Exploring substitutions in a minibinder for alkyl hydroperoxide reductase

The target is alkyl hydroperoxide reductase from Ktedonobacter sp.

Target sequence: MRSDIVPGAKFPDYELTDHTKTRRRLSELQGINPMILLLSRGHFCPKDHQQHLELAAFYSKIAVAYTRIVTISTDNILEANEFRDAVGAQWPFLSDSGRKVQQDLDIQEYTDPHHNPMIPHTLVLEPNLVIYKIYNGYWFWGRPSTLVRTPVNKGE

Starting minibinder: GEDEYEELYELAEEEAIEIFAELLAEFDEMIDDLRDNFYYFEEYDDDDDYYLLEYFEFMRQNLEMMADILEILLRLLRRRLRRRRQ

Predicted structure:
Amino acid sequence: MRSDIVPGAKFPDYELTDHTKTRRRLSELQGINPMILLLSRGHFCPKDHQQHLELAAFYSKIAVAYTRIVTISTDNILEANEFRDAVGAQWPFLSDSGRKVQQDLDIQEYTDPHHNPMIPHTLVLEPNLVIYKIYNGYWFWGRPSTLVRTPVNKGE
Amino acid sequence: GEDEYEELYELAEEEAIEIFAELLAEFDEMIDDLRDNFYYFEEYDDDDDYYLLEYFEFMRQNLEMMADILEILLRLLRRRLRRRRQ
Repeated sequence: MRSDIVPGAKFPDYELTDHTKTRRRLSELQGINPMILLLSRGHFCPKDHQQHLELAAFYSKIAVAYTRIVTISTDNILEANEFRDAVGAQWPFLSDSGRKVQQDLDIQEYTDPHHNPMIPHTLVLEPNLVIYKIYNGYWFWGRPSTLVRTPVNKGE
Repeated sequence: GEDEYEELYELAEEEAIEIFAELLAEFDEMIDDLRDNFYYFEEYDDDDDYYLLEYFEFMRQNLEMMADILEILLRLLRRRLRRRRQ
């Protein structure tokens, strides 16, 4: 990712078309609220499906009125809409099918030339798109709902 | 009237602050518990434990993200409430 995308900096105010073919600007979607911004591999990735399923379930419990969520991927509009519907998300899915955001942020996954997706990231943004924290590149397993399995404590 | 709506908003914000503060404390405890368990698993460099380490790291990151949101929300709501009372 670009070296200037760090905590305390302002995240670029991208404008993209969402899953309903509506133009959306990140600052307008955020308003006065914090934002969870997901830069996703897209609809083809089972791990990103599980991440979004868990976030959708968790978000409904926490404070939907006070937190904005946005997903950006290299999916086209139809794929983005299908992905959103499949995971039960109630937030905008933005299409970077032209890969302008991917290239501007320097987050191309070179090891997957077939899909040419974004390297996945999750950003927590304060109002005015100020970066609070960045969670890098790790595949989110569907783990919050799997907490029914108690971890083994090997030190006892 | 508008005075009634303003009173309802202030009460809702006070209730939200209390709820979010309690949730943040719970998430901080869960994060601390997972950090202690994560440290324990790092002492055992076993291939079978590798999936457990990824599982705990994923859980920890999700909880940390939720705590980040709650910290931001608490700061914003408390500031807004202070301005209304001045």

Every structure here is a model, and every verdict on binding is computed from the modeled interface rather than measured.

1. Q: What follows from changing binder phenylalanine 20 to tyrosine and glutamate 71 to methionine? A: The variant is predicted to bind much more weakly, and no reliable pose emerges. In the parent sequence, Phe20 rests against target Ala63 and Tyr66, while Glu71 hydrogen-bonds to target Tyr132. An added hydroxyl may suit the first site poorly, and methionine is a poor hydrogen-bond partner, so either could be responsible.

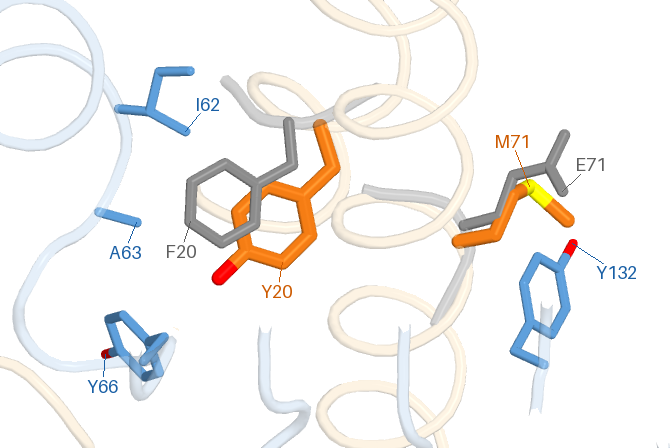
Phenylalanine 20 to tyrosine and glutamate 71 to methionine, overlaid on the parent pose near target Ala63, Tyr66 and Tyr132, with old side chains gray, new ones orange and target residues blue. In every panel, a dashed line is a polar contact in that particular model; a bond that most other predictions lack is treated as absent in the text.

2. Q: How about methionine 59 to lysine with isoleucine 72 to phenylalanine? A: The calculation strongly disfavors the pair and leaves its placement uncertain. Binder Met59 has no lasting target contact, but Ile72 nestles against target Pro34, Glu126 and Tyr132. A ring may be too bulky there, although the lysine could also contribute.

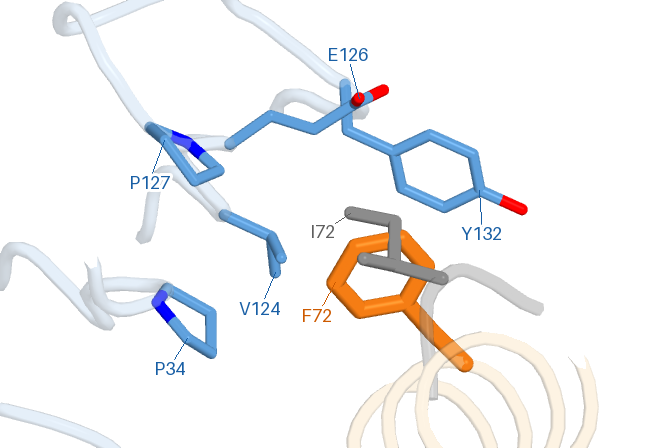
Isoleucine 72 to phenylalanine, with target Pro34, Glu126 and Tyr132.

3. Q: And aspartate 68 to phenylalanine with arginine 75 to glutamate? A: Predicted binding is far weaker, with no dependable pose. Binder Asp68 forms a salt bridge with target Lys133 and a hydrogen bond with Tyr135, while binder Arg75 pairs with target Glu126. Neither replacement can keep its salt bridge, and the new glutamate may repel Glu126.

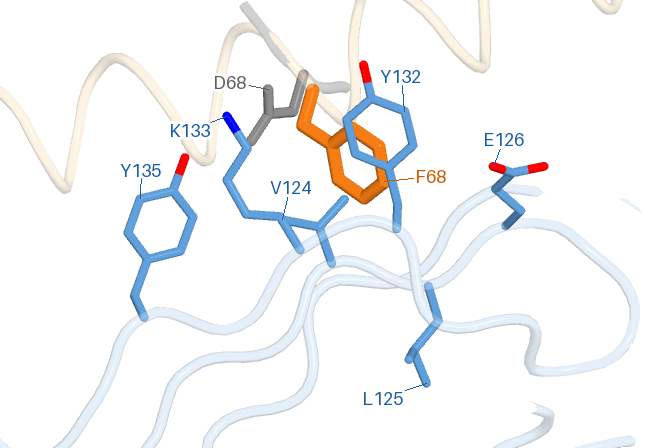
Aspartate 68 to phenylalanine, overlaid on the parent pose beside target Tyr132, Lys133 and Tyr135.

4. Q: What do phenylalanine 58 to isoleucine and glutamine 61 to phenylalanine do? A: Predicted binding is about the same, so the parent sequence stays. As the pose shifts, binder position 58 trades target Phe140 and Trp141 for Gln50, keeping Glu54. Binder Phe61 retains target Tyr135 and adds Thr122, but binder Leu73 leaves target Tyr66. Gains and losses may cancel.

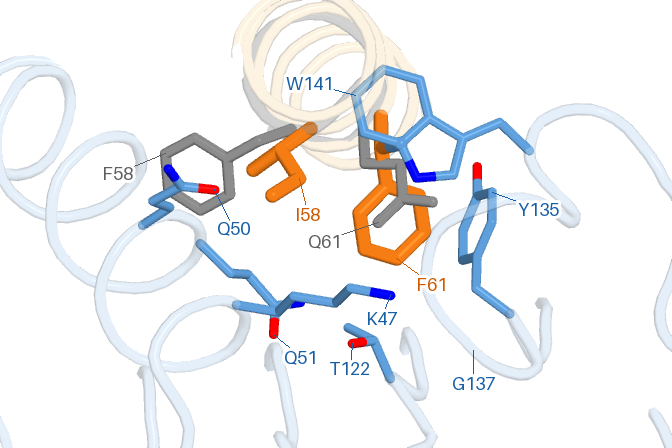
Phenylalanine 58 to isoleucine and glutamine 61 to phenylalanine, with the old binder overlaid on the new pose near target Gln50, Thr122 and Tyr135.

5. Q: What happens with isoleucine 69 to arginine and glutamate 71 to alanine? A: This variant is heavily disfavored by the calculation, which cannot place it with confidence. Binder Ile69 sits on target Ile36, Thr67 and Val124, a largely nonpolar patch that probably resists a long, charged side chain. Alanine also gives up the hydrogen bond to target Tyr132.

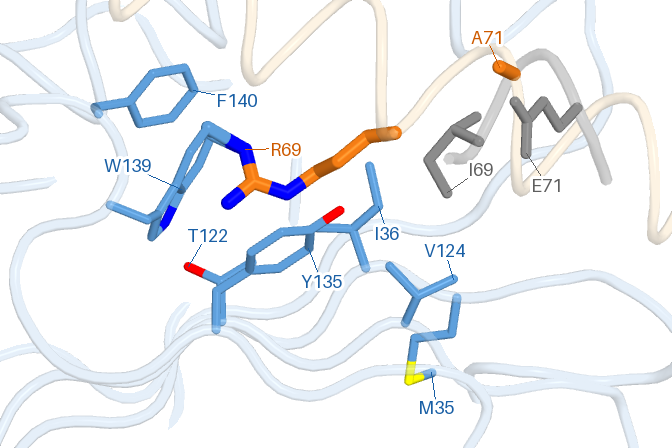
Isoleucine 69 to arginine and glutamate 71 to alanine, with target Ile36, Val124 and Tyr135.

6. Q: How does phenylalanine 58 to isoleucine fare alongside arginine 75 to serine? A: The design is predicted to bind more weakly. In a shifted pose, binder Ile58 only grazes target Lys47, and Ser75 cannot replace the salt bridge to target Glu126. Since step 4 tolerates Ile58, the lost bridge is a plausible cause, though not an isolated one.

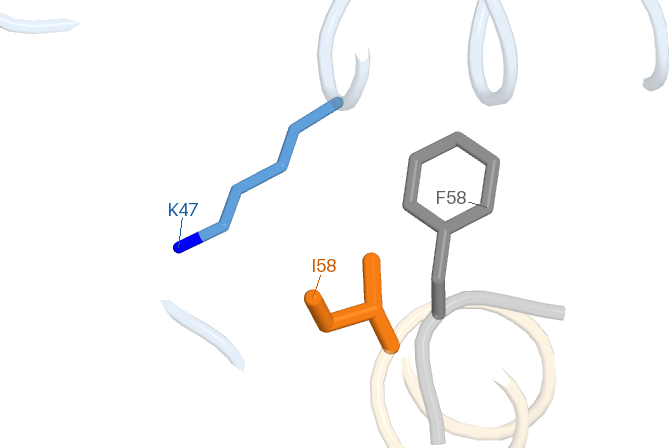
Phenylalanine 58 to isoleucine near target Lys47, with the old binder overlaid on the new pose.

7. Q: What about glutamate 71 to alanine with leucine 76 to tryptophan? A: The calculation disfavors them, and the pose is unresolved. Binder Ala71 cannot hydrogen-bond to target Tyr132, and tryptophan may crowd the spot where binder Leu76 meets target Pro127.

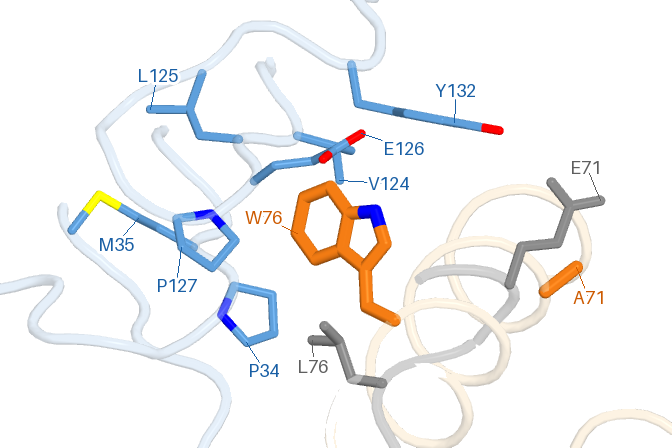
Leucine 76 to tryptophan and glutamate 71 to alanine, with target Pro127 and Tyr132.

8. Q: What comes of methionine 65 to valine and isoleucine 69 to valine? A: The variant is predicted to bind more tightly and becomes the parent sequence. Binder Val65 keeps target Ile36 and Tyr135 and adds Thr122, though the backbone hydrogen bond to Tyr135 goes. Binder Val69 holds target Ile36 and Thr67 but releases Val124. Shorter nonpolar side chains may let the helix settle better: the pose shifts, bringing binder Leu23 onto target Ile62 and binder Asn62 into a hydrogen bond with target Glu54.

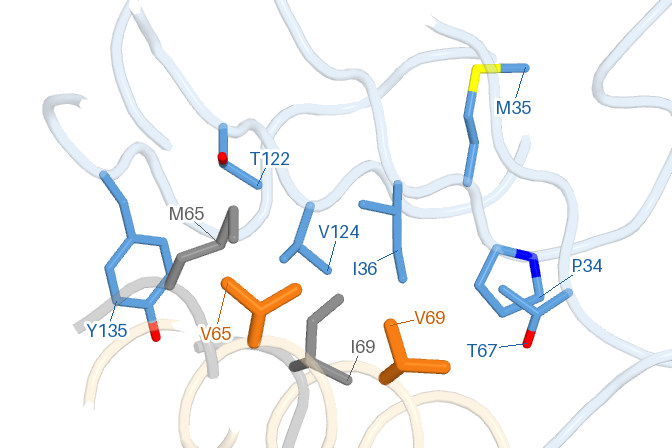
Methionine 65 to valine and isoleucine 69 to valine, with target Ile36, Thr67, Thr122 and Tyr135.

9. Q: Where do aspartate 68 to glutamate and leucine 73 to arginine lead? A: They lead to weaker predicted binding. Binder Glu68 preserves the salt bridge to target Lys133 but loses Val124 and the hydrogen bond to Tyr135, suggesting that length matters as well as charge. Binder Arg73 still touches target Tyr66 but leaves Pro34, a partner better suited to leucine.

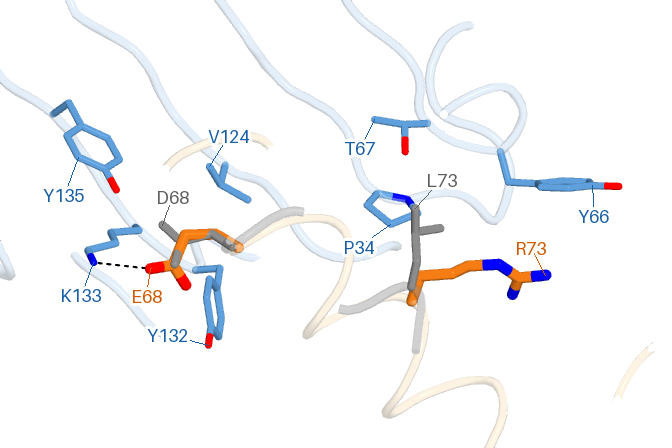
Aspartate 68 to glutamate and leucine 73 to arginine, with target Pro34, Tyr66, Lys133 and Tyr135.

10. Q: What is the effect of tyrosine 50 to alanine with aspartate 68 to glutamine? A: Binding is predicted to be much weaker. Binder Ala50 loses the tyrosine's contact with target Pro151. Neutral Gln68 still hydrogen-bonds to target Tyr135 but cannot form a salt bridge with Lys133, and binder Glu71 lets go of target Tyr132 as the pose moves.

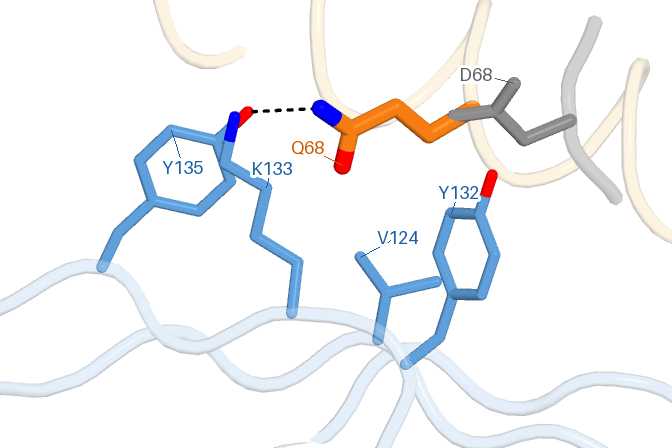
Aspartate 68 to glutamine, with target Val124, Tyr132, Lys133 and Tyr135.

11. Q: And if aspartate 68 to glutamine is paired with aspartate 45 to glutamate? A: The calculation disfavors this strongly too. Binder position 45 lies in a loop, without steady target contact in either form. The salt bridge to target Lys133 and the binder Glu71 bond to target Tyr132 both vanish again, pointing to the shared Gln68 as the likely cause.

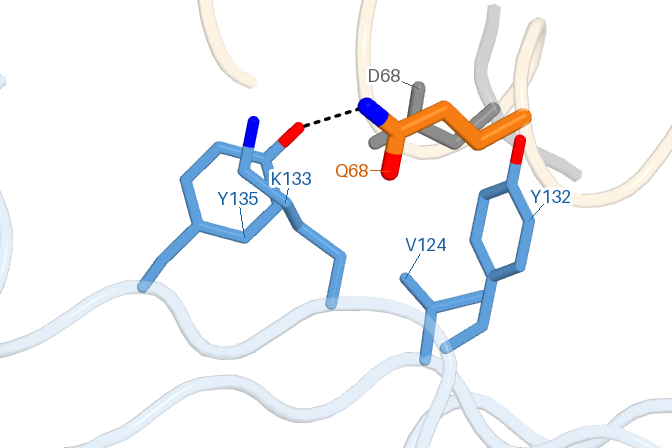
Aspartate 68 to glutamine in this step's variant, beside target Tyr132, Lys133 and Tyr135.

12. Q: How do glutamine 61 to histidine and methionine 66 to leucine perform? A: The pair is favored by the calculation and is carried forward. Binder His61 stays on target Tyr135 and exchanges a hydrogen bond to the Asn136 backbone for one to Thr122; its ring can both pack and bond. Binder Leu66 extends from target Ile62 to Leu55 and Phe58, a natural match for a branched hydrocarbon. The pose also shifts, and the two contributions cannot be separated.

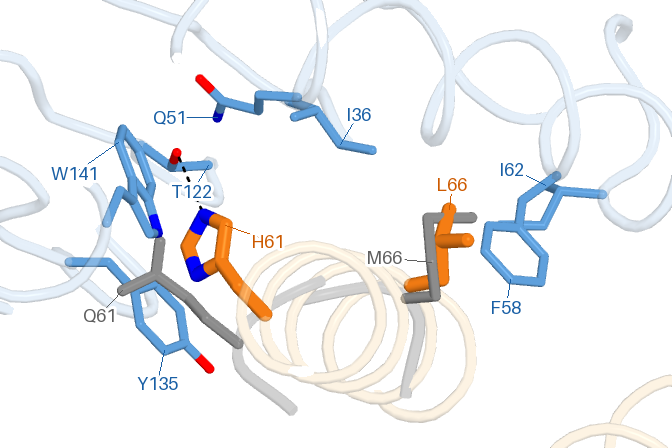
Glutamine 61 to histidine and methionine 66 to leucine, with target Phe58, Ile62, Thr122 and Tyr135.

13. Q: What results from glutamate 57 to aspartate and arginine 75 to histidine? A: The variant is predicted to bind far more weakly. Binder position 57 loses only a glancing contact with target Leu147. Binder His75, shorter and mostly neutral, leans on target Tyr132 instead of pairing with Glu126. That loss may matter most, though the shifted pose also separates binder Glu54 from target Lys47.

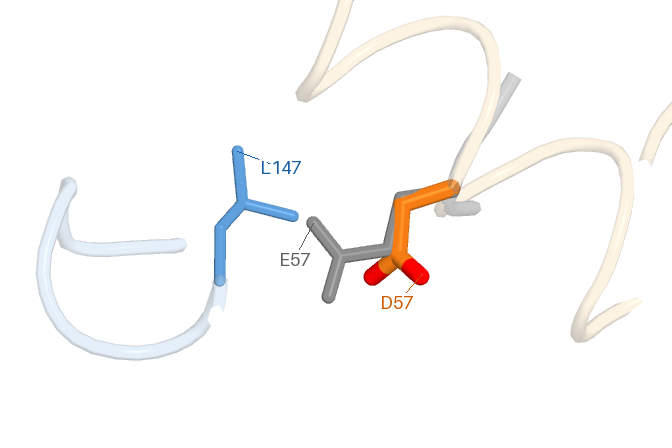
Glutamate 57 to aspartate near target Leu147, with the old binder overlaid on the new pose.

14. Q: What about alanine 16 to leucine with phenylalanine 58 to isoleucine? A: Predicted binding is tighter, and both enter the parent sequence. Binder Leu16, on the first helix, reaches target Tyr66, which alanine does not steadily touch. Binder Ile58 keeps target Gln50 and Gln51 and swaps Lys47 for the aromatic Trp139 and Phe140. Ile58 brings no net gain in steps 4 and 6, so the benefit may come from Leu16 or depend on the substitutions adopted since.

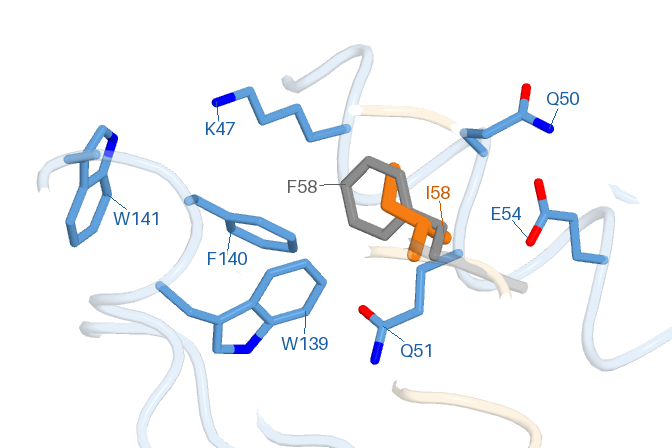
Phenylalanine 58 to isoleucine, with target Gln50, Gln51, Trp139 and Phe140.

15. Q: What do aspartate 45 to glutamate and aspartate 46 to glutamate do? A: Predicted binding is essentially unchanged, and the parent sequence stands. The pose moves, but these binder loop positions keep their charge and make no sustained target contact before or after.

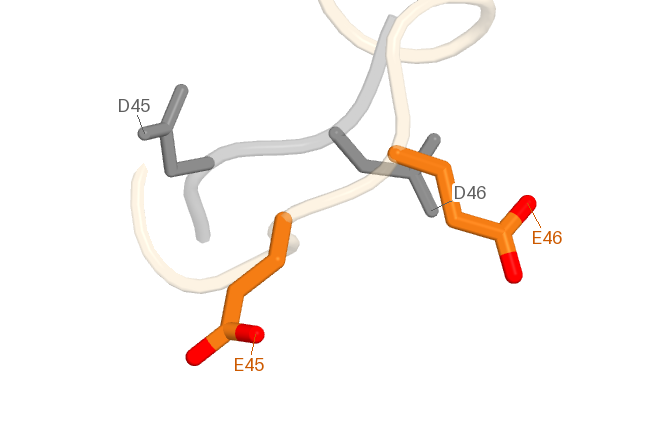
Aspartate 45 to glutamate and aspartate 46 to glutamate, with the old binder overlaid on the new pose and no target residue near enough to draw.

The best design comes from step 14 and retains the substitutions of steps 8 and 12. It has a confidently modeled interface and is predicted to bind much more tightly than the starting minibinder.

Final sequence: GEDEYEELYELAEEELIEIFAELLAEFDEMIDDLRDNFYYFEEYDDDDDYYLLEYFEIMRHNLEVLADVLEILLRLLRRRLRRRRQ

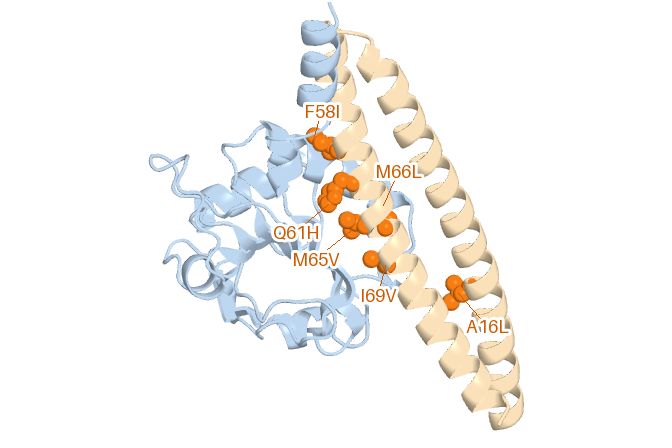
The final complex, with the target pale blue, the binder pale orange and side chains that differ from the start as orange spheres.

So what does this target want? The predictions favor a binder whose second helix carries most of the interface, with compact nonpolar side chains along it: Val65 and Val69 against target Ile36, Leu66 against target Leu55 and Phe58, and Ile58 against target Trp139 and Phe140. Binder Ile72, Leu73 and Leu76 cover target Pro34, while Leu16 and Phe20 from the first helix meet target Tyr66.

The favored polar contacts join binder Asp68 to target Lys133 and Tyr135, binder Arg75 to target Glu126, binder Glu71 to target Tyr132, and binder His61 to target Thr122 and Gln51.

Because substitutions come in pairs, individual roles remain inferences. Still, the predictions argue against replacing binder Asp68, Glu71 or Arg75, putting arginine at 69 or 73, or placing large rings at 72 or 76.